# An antibody Fv against Cas2

The binder covers a surface of the CRISPR-associated endoribonuclease Cas2 that is rich in lysine and arginine: mainly one helix, with a neighbouring strand and loops.

Target sequence: MSVLVWIIYDISENKVRNKVAKACKQYGLIRVQKSVFLGRLESNRFDELGEKCLSLINEKTDSVYLFPFCQDDFRRIKVMGQGFDRKLVNDEILAEFF

Starting heavy and light variable domains: VH: QVQLVQSGAEVKKPGASVKVSCKASGYTFTSYDMEWVRQAPRQGLEWMGEIDPKNGDTRLNQKFKDRVTMTRDTSTSTVYMELSSLRSEDTAVYYCARLDDLGAMAYWGQGTLVTVSS VL: DIVMTQTPLSLSVTPGQPASISCRSSQSPPPGAPALFLYWYLHKPGQPPQLLIYEGSNRASGVPDRFSGSGSGTDFTLKISRVEAEDVGVYYCMQEGDDSYTFGGGTKVEIK

Predicted complex (target, then binder):
């Protein structure tokens, strides 16, 4: 079973930030803001990515938020202002908002 | 405004060493890795390695690992790249470059020409 | 060791015409979305290199929309929809590996 995932992080060290971003990209997630990735993951890969992020960060200074959504909850997310760079977000993800 | 200012051009003989400096300003020096990239005449860009200025840890291109040393001085916000046992093919422009928040080499120094000739 | 092969080695383009530059990696980037580890740089005469495209297709700040990147697996392309005089220089692809960065050999773009 796959889930729609938002990952948001606040990481102070550039080296750690780059490793977390690299992990997100390795799992096929797409960057939509400096520290925000989105995509669809199987439930086991969602758990694996969470463990990977935990192993990389300094728990005293860093935060990583992984938000799993069903489609109904995902459609209820509100994006205000400029929002996503539409050139970065594929049509499948955009369709989940509309 | 991020600035990277490198030391001036150098002329060296084969077998000597060169040490190029890169002084950073406009940001928190220890928060971003620094890369070294060179370009020989009529050749492409070549990544030499990187240094973490917080702790001095390095990752080096295997081609250079026995001849290159990268160091930093946090009190002057300066990184250094030293290349030893110079050869004529080491004639190149040497650049420092800082990663941005996205992990790309977005900020570059002006370059330092090192000429190795007899 | 990763080898990045660019073609062509040089292009001579009439102003206003399109250009296309190919980059092939000898090894696939890390699994997942390979293009997300591919970058493009432009090295203009007398200037340091500049970032054009990060993560396969994202334009860096200040880069005109006539530049676009695409590709997957081991094959990647940079396109310039209409070449202008200021686009002259050498274009490099670069692959981010686990512990390294590898540049392609470069493609020189000139105006006819």
């Amino acid at each position: 079973m796959s889930v729609l995932v938002w990952i948001i992080y606040d990481i102070s060290e550039n080296k750690v930030r780059n490793k977390v971003a690299k992990a997100c990209k390795q799992y096929g997630l797409i960057r939509v803001q400096k520290s925000v990735f989105l995509g669809r993951l199987e439930s086991n890969r969602f758990d694996e990515l969470g463990e990977k992020c935990l192993s990389l960060i300094n728990e005293k200074t860093d935060s990583v938020y992984l938000f799993p959504f069903c489609q109904d909850d995902f459609r209820r997310i509100k994006v205000m202002g400029q929002g996503f760079d539409r050139k970065l977000v594929n049509d499948e993800i955009l369709a989940e908002f509309f | 405004q991020v600035q990277l200012v490198q030391s001036g051009a150098e002329v060296k003989k084969p077998g000597a060493s060169v040490k190029v400096s890169c002084k950073a300003s406009g940001y928190t020096f220890t928060s971003y890795d620094m890369e070294w990239v060179r370009q020989a005449p009529r050749q492409g860009l070549e990544w030499m390695g990187e240094i973490d200025p917080k702790n001095g840890d390095t990752r080096l291109n295997q081609k250079f690992k026995d001849r290159v040393t990268m160091t930093r001085d946090t009190s002057t916000s300066t990184v250094y790249m030293e290349l030893s046992s110079l050869r004529s093919e080491d004639t190149a422009v040497y650049y420092c470059a800082r990663l941005d928040d996205l992990g790309a080499m977005a900020y570059w120094g002006q370059g330092t020409l090192v000429t190795v000739s007899s | 060791d990763i080898v990045m092969t660019q073609t062509p080695l040089s292009l001579s383009v009439t102003p206003g015409q399109p250009a296309s530059i190919s980059c092939r990696s000898s090894q696939s980037p890390p699994p997942g979305a390979p293009a997300l580890f591919l970058y493009w740089y432009l090295h203009k005469p007398g200037q340091p290199p500049q970032l054009l495209i990060y993560e396969g297709s994202n334009r860096a700040s200040g880069v005109p929309d006539r530049f676009s990147g695409s590709g997957s697996g081991t094959d990647f392309t940079l396109k310039i929809s209409r070449v202008e005089a200021e686009d002259v220089g050498v274009y490099y692809c670069m692959q981010e590996g686990d512990d390294s960065y590898t540049f392609g050999g470069g493609t020189k773009v000139e105006i006819k």

The structures here are predicted and each verdict on binding is computed from them, so nothing is measured. Numbering runs sequentially along each chain rather than by an antibody scheme. Each candidate is compared with the parent, the best design so far.

## The heavy chain at the start of the helix

What does heavy p.Tyr32Leu do in CDR-H1, where tyrosine rests against target Asn14? Predicted binding is about the same, and the parent stays. Leucine also lies against Asn14, suggesting that this contact needs no aromatic ring.

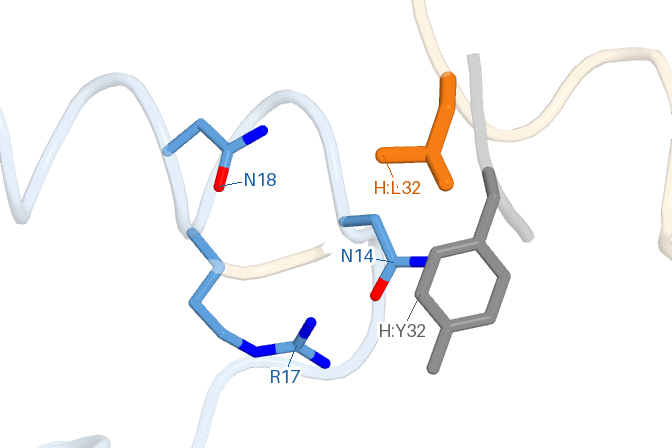
Heavy p.Tyr32Leu beside target Asn14, Arg17 and Asn18, with the old side chain gray, the new one orange and target residues blue. Here and below, any dashes link polar atoms that lie close in one sampled model; a bond that most other predictions lack is treated as absent in the text.

## The light-chain loops around target Gln26

How does light p.Pro30Gln fare, replacing a CDR-L1 proline that leans on target Gln26? It is predicted to strengthen binding and becomes the parent. Glutamine hydrogen-bonds to Gln26, as light Asp98 now does, while heavy Asp33 meets target Lys15. A polar partner for the target amide may help, as may freeing the loop from proline's constraint.

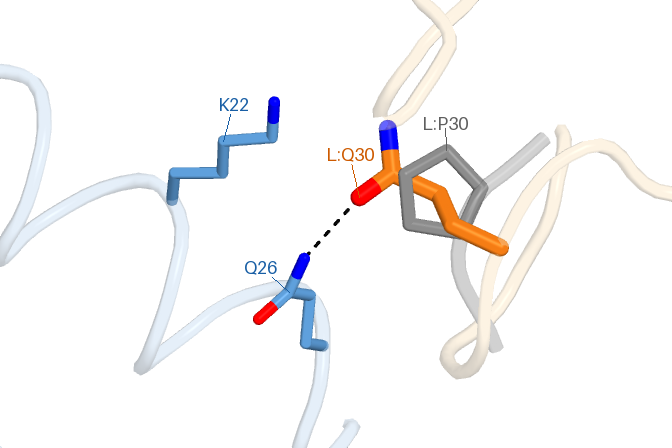
Light p.Pro30Gln with target Lys22 and Gln26.

What about light p.Pro31Ser, at the next proline, which also contacts target Gln26? Binding is predicted to hold steady, and the edit is set aside. Serine hydrogen-bonds to the Gln26 backbone, perhaps only repaying the cost of displacing water.

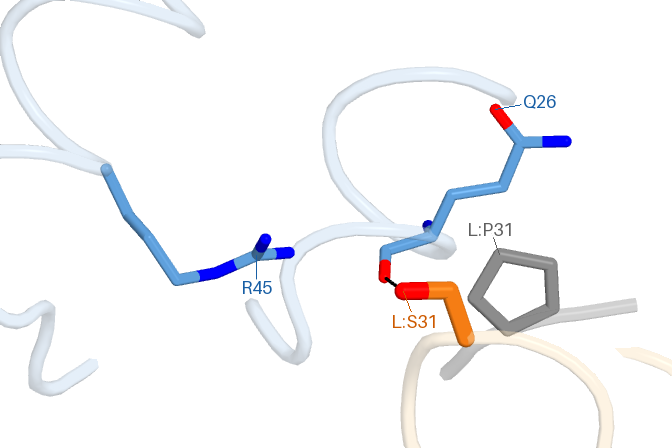
Light p.Pro31Ser with target Gln26 and Arg45.

Does acid length matter in light p.Asp98Glu? This CDR-L3 aspartate holds target Lys22 through a salt bridge and a backbone hydrogen bond, and also bonds to target Gln26. The prediction hardly moves, so aspartate stays. Glutamate keeps only the backbone bond, which suggests that the side-chain contacts add little.

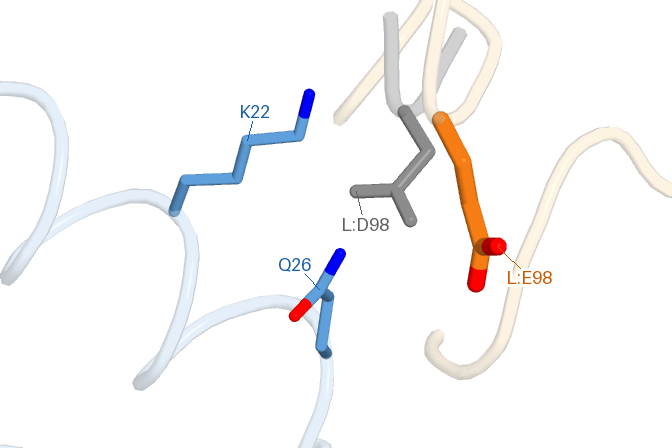
Light p.Asp98Glu with target Lys22 and Gln26.

What follows from light p.Gly32Asn, where glycine and target Gln26 share a hydrogen bond between backbones? Modelled binding is essentially unchanged, and glycine remains. Asparagine also bonds to the Gln26 backbone, plausibly an even trade. Light Phe37 gains contact with target Lys22, and light Arg59 no longer sits near the like charge of target Lys87, without evident benefit.

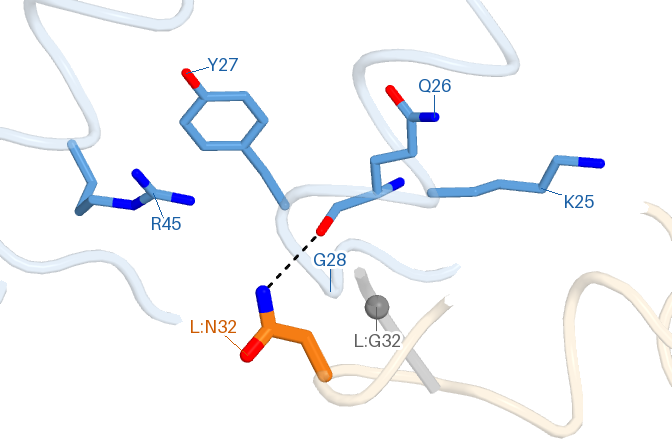
Light p.Gly32Asn with target Lys25, Gln26, Tyr27, Gly28 and Arg45.

How does light p.Pro31Ala compare, removing the ring that lies against target Gln26? It is predicted neither to strengthen nor to weaken binding and is not kept. Alanine only grazes target Lys25 and Gln26, and heavy Asp33 loses contact with target Lys15. The proline's packing appears dispensable.

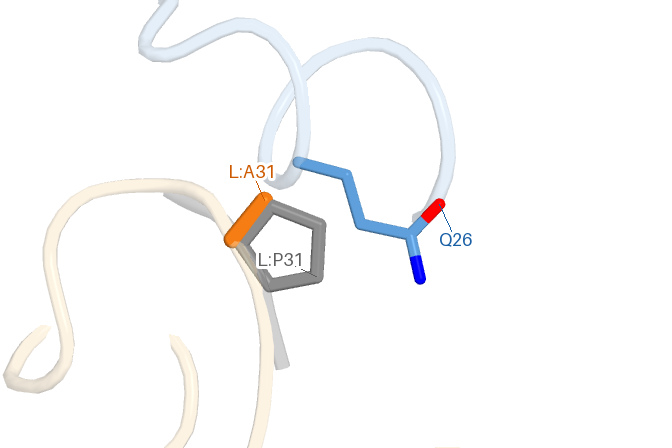
Light p.Pro31Ala with target Gln26.

## The patch between target Lys25 and Arg31

What happens with light p.Leu36Met? Leucine lies against target Lys25 and Ile30, and its backbone hydrogen-bonds to that lysine. This candidate is predicted to strengthen binding and takes over as parent. Methionine keeps those contacts and reaches target Arg31 too. Its longer, flexible side chain probably fits better along the nonpolar stems of the basic residues.

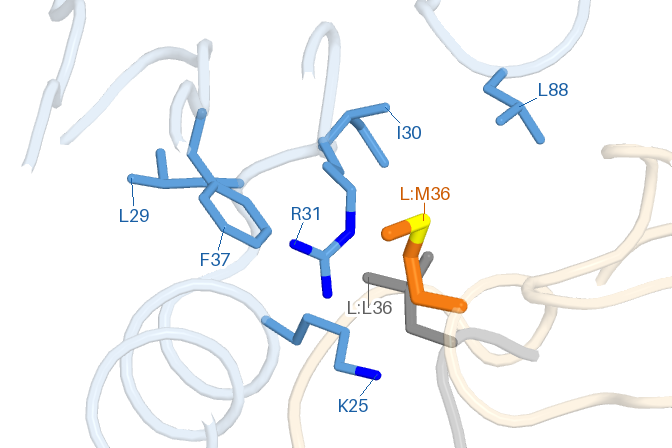
Light p.Leu36Met with target Lys25, Leu29, Ile30, Arg31, Phe37 and Leu88.

What do light p.Met36Glu and light p.Glu55Gln do together? Methionine touches target Lys25, Ile30 and Arg31, while the CDR-L2 glutamate forms salt bridges with Lys25 and Arg31. The pair is predicted to weaken binding greatly and is dropped. No reliable bound arrangement emerges, so new contacts cannot be read. Putting charge at a packing site or neutralising the bridging acid could each be costly, but this candidate cannot separate them.

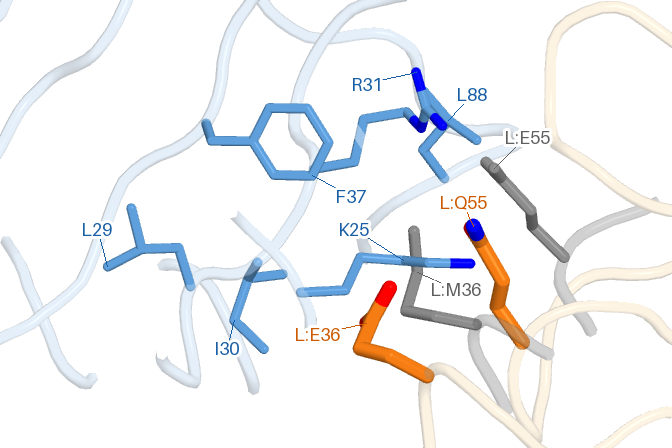
Light p.Met36Glu and p.Glu55Gln with target Lys25, Leu29, Ile30, Arg31, Phe37 and Leu88.

## Both ends of the helix

How does an amide compare with the ring resting on target Asn14, in heavy p.Tyr32Asn? Computed binding stays level, and tyrosine is retained. Asparagine both touches Asn14 and hydrogen-bonds to it. Elsewhere, the heavy Asp100 backbone bonds to target Asn18, and light Glu96 replaces light Asp98 in bridging to target Lys22. With tyrosine, leucine and asparagine performing alike, this position seems tolerant.

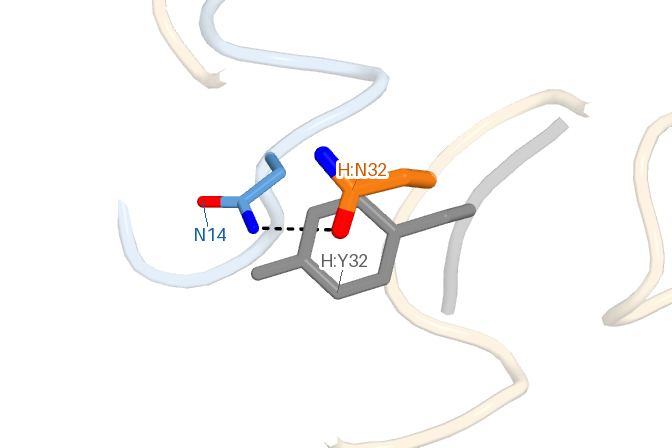
Heavy p.Tyr32Asn with target Asn14.

What comes of light p.Pro31Gly, now that this proline only brushes target Lys25 and Gln26? No clear change in binding is predicted, so the parent stands. Glycine makes faint contacts from target Lys25 through Gly28 and with target Arg45, and the bridge to target Lys22 again passes from light Asp98 to Glu96. Light Gln30 loses its hydrogen bond to target Gln26, so that bond may not be essential.

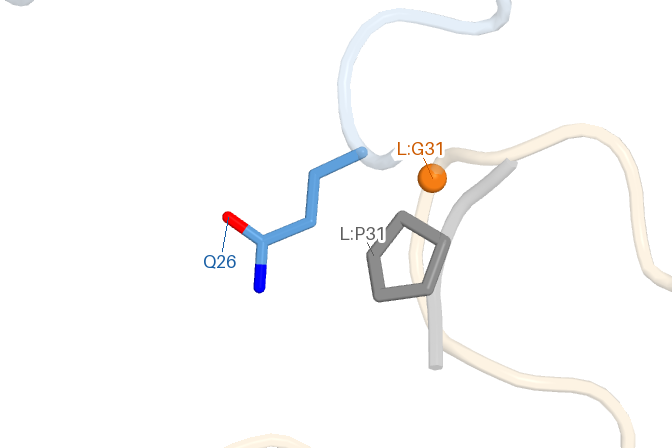
Light p.Pro31Gly with target Gln26.

## CDR-L1 and CDR-L3 along the helix

What is the joint effect of light p.Met36Pro and light p.Tyr101Asn? Methionine sits against target Lys25, Ile30 and Arg31, with a backbone bond to Lys25, whereas the tyrosine has no consistent target contact. Binding is predicted to weaken sharply, and neither edit is kept. The binder cannot be placed with confidence. Proline may distort the backbone that meets Lys25, or losing tyrosine may unsettle CDR-L3; their shares are unknown.

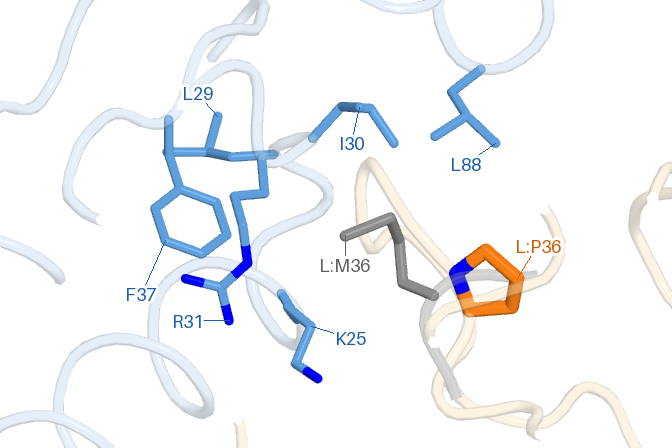
Light p.Met36Pro, with the candidate laid onto the parent's pose, near target Lys25, Leu29, Ile30, Arg31, Phe37 and Leu88.

How do light p.Pro31Ser and light p.Gly97Tyr fare together? The proline skims target Lys25 and Gln26, and the glycine scarcely reaches target Lys22. The combination is predicted to strengthen binding, and both edits enter the parent. Serine hydrogen-bonds to the Lys25 backbone and rests on Gln26, while tyrosine finds no lasting target contact. Light Ala33 meets target Gly28, and light Glu96 and Asp99 form salt bridges with Lys22. Light Asp98 lets go of that lysine, and light Gln30 loses its side-chain bond to Gln26.

The gain may come from both loops resettling. Serine alone made no clear difference on an earlier parent and tyrosine is untested alone, so neither can take the credit.

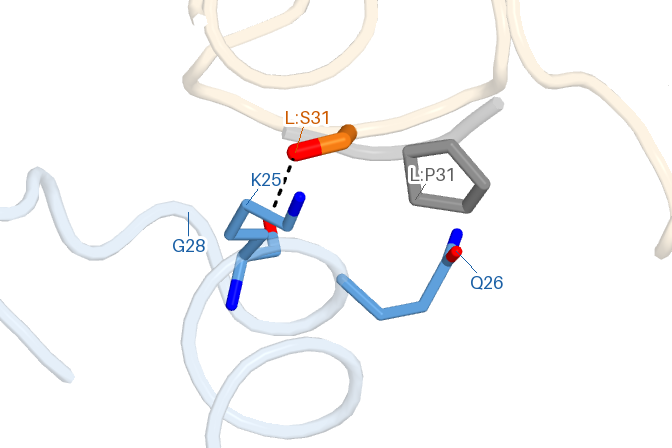
Light p.Pro31Ser with target Lys25, Gln26 and Gly28.

## Around target Lys25 and Lys15

What does light p.Glu55Ile do, replacing the acid that bridges target Lys25 and Arg31? It is predicted to weaken binding severely, so glutamate stays. Isoleucine lies against Lys25, both salt bridges are gone, and the binder sits differently on the target. The negative charge probably helps fix its orientation.

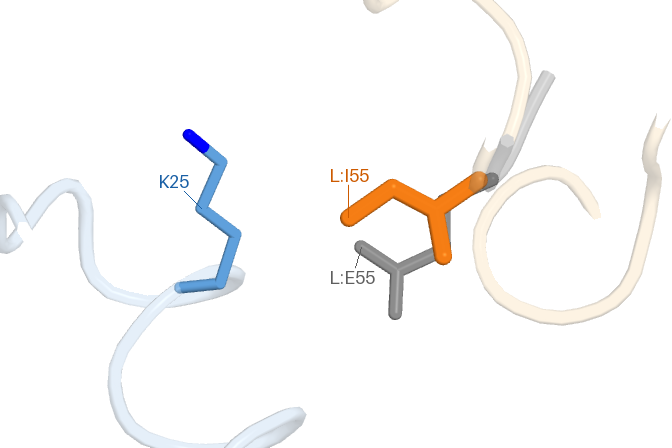
Light p.Glu55Ile with target Lys25, the parent laid onto the candidate's pose.

And light p.Ser31Leu, where serine bonds to the target Lys25 backbone and touches target Gln26? Weaker binding is predicted, and serine is retained. Leucine makes only glancing contact with those residues. Since proline, alanine and glycine matched serine earlier without a hydroxyl, leucine's bulk may be the problem, or the hydrogen bond may matter only in the present loop arrangement.

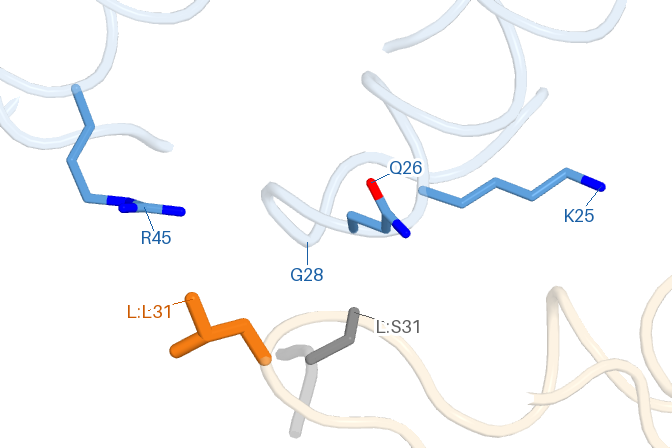
Light p.Ser31Leu with target Lys25, Gln26, Gly28 and Arg45.

What results from heavy p.Asp52Gly, where a CDR-H2 aspartate lies against target Lys15 in a salt bridge? The edit is predicted to weaken binding and is left out. Glycine hardly reaches Lys15, and although heavy Asp57 picks up a bridge to it, the heavy Gly103 backbone loses its bond to target Asn18. The substitute acid apparently does not make up for these losses.

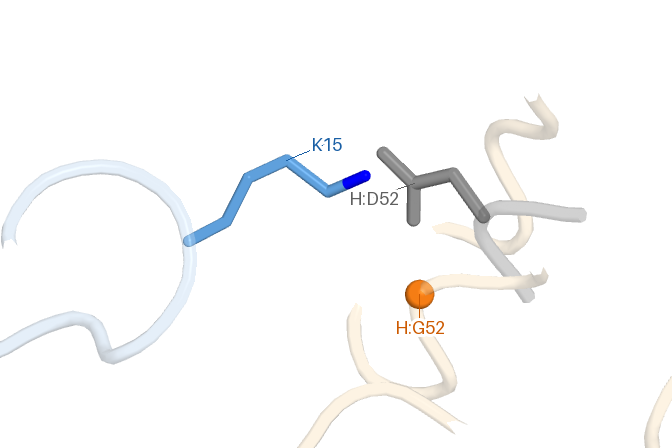
Heavy p.Asp52Gly with target Lys15.

## The whole interface

The best design carries light p.Pro30Gln, p.Pro31Ser, p.Leu36Met and p.Gly97Tyr. It is predicted to bind far more strongly than the starting design, with moderate confidence in the modelled interface.

Its sequence: VH: QVQLVQSGAEVKKPGASVKVSCKASGYTFTSYDMEWVRQAPRQGLEWMGEIDPKNGDTRLNQKFKDRVTMTRDTSTSTVYMELSSLRSEDTAVYYCARLDDLGAMAYWGQGTLVTVSS VL: DIVMTQTPLSLSVTPGQPASISCRSSQSPQSGAPAMFLYWYLHKPGQPPQLLIYEGSNRASGVPDRFSGSGSGTDFTLKISRVEAEDVGVYYCMQEYDDSYTFGGGTKVEIK

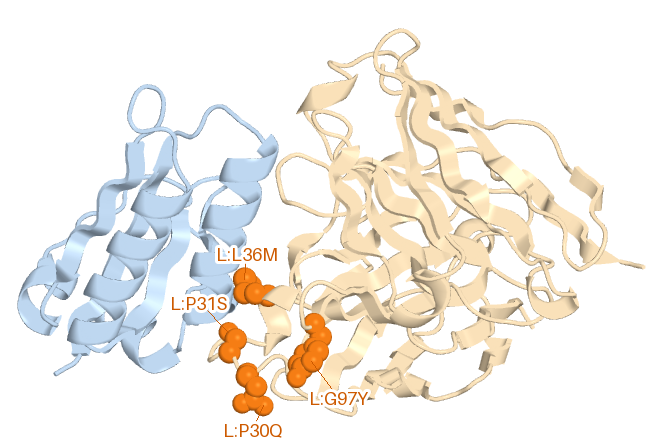
The final complex, with the target pale blue, the binder pale orange and side chains that differ from the start as orange spheres.

The predictions favor well-placed acids against this basic surface: light Glu55 between target Lys25 and Arg31, and heavy Asp52 at target Lys15. Target Lys22 pairs with CDR-L3 acids, though its partner can vary. Heavy Asp101 bridges target Arg17 and Lys34, and heavy Lys54 pairs with target Glu13, but no edit tests either.

They also favor a flexible, nonpolar methionine at light 36, against target Lys25 and Ile30, and glutamine over proline at light 30, beside target Gln26. Serine at light 31 is favored in company with tyrosine at light 97. Heavy 32, light 32 and light 98 tolerate the alternatives tried, and a new hydrogen bond alone does not assure a predicted gain.

The changes to avoid are removing the acid at light 55 or heavy 52 and placing bulky leucine at light 31. Glutamate and proline at light 36 are also suspect, although each appears only alongside another edit.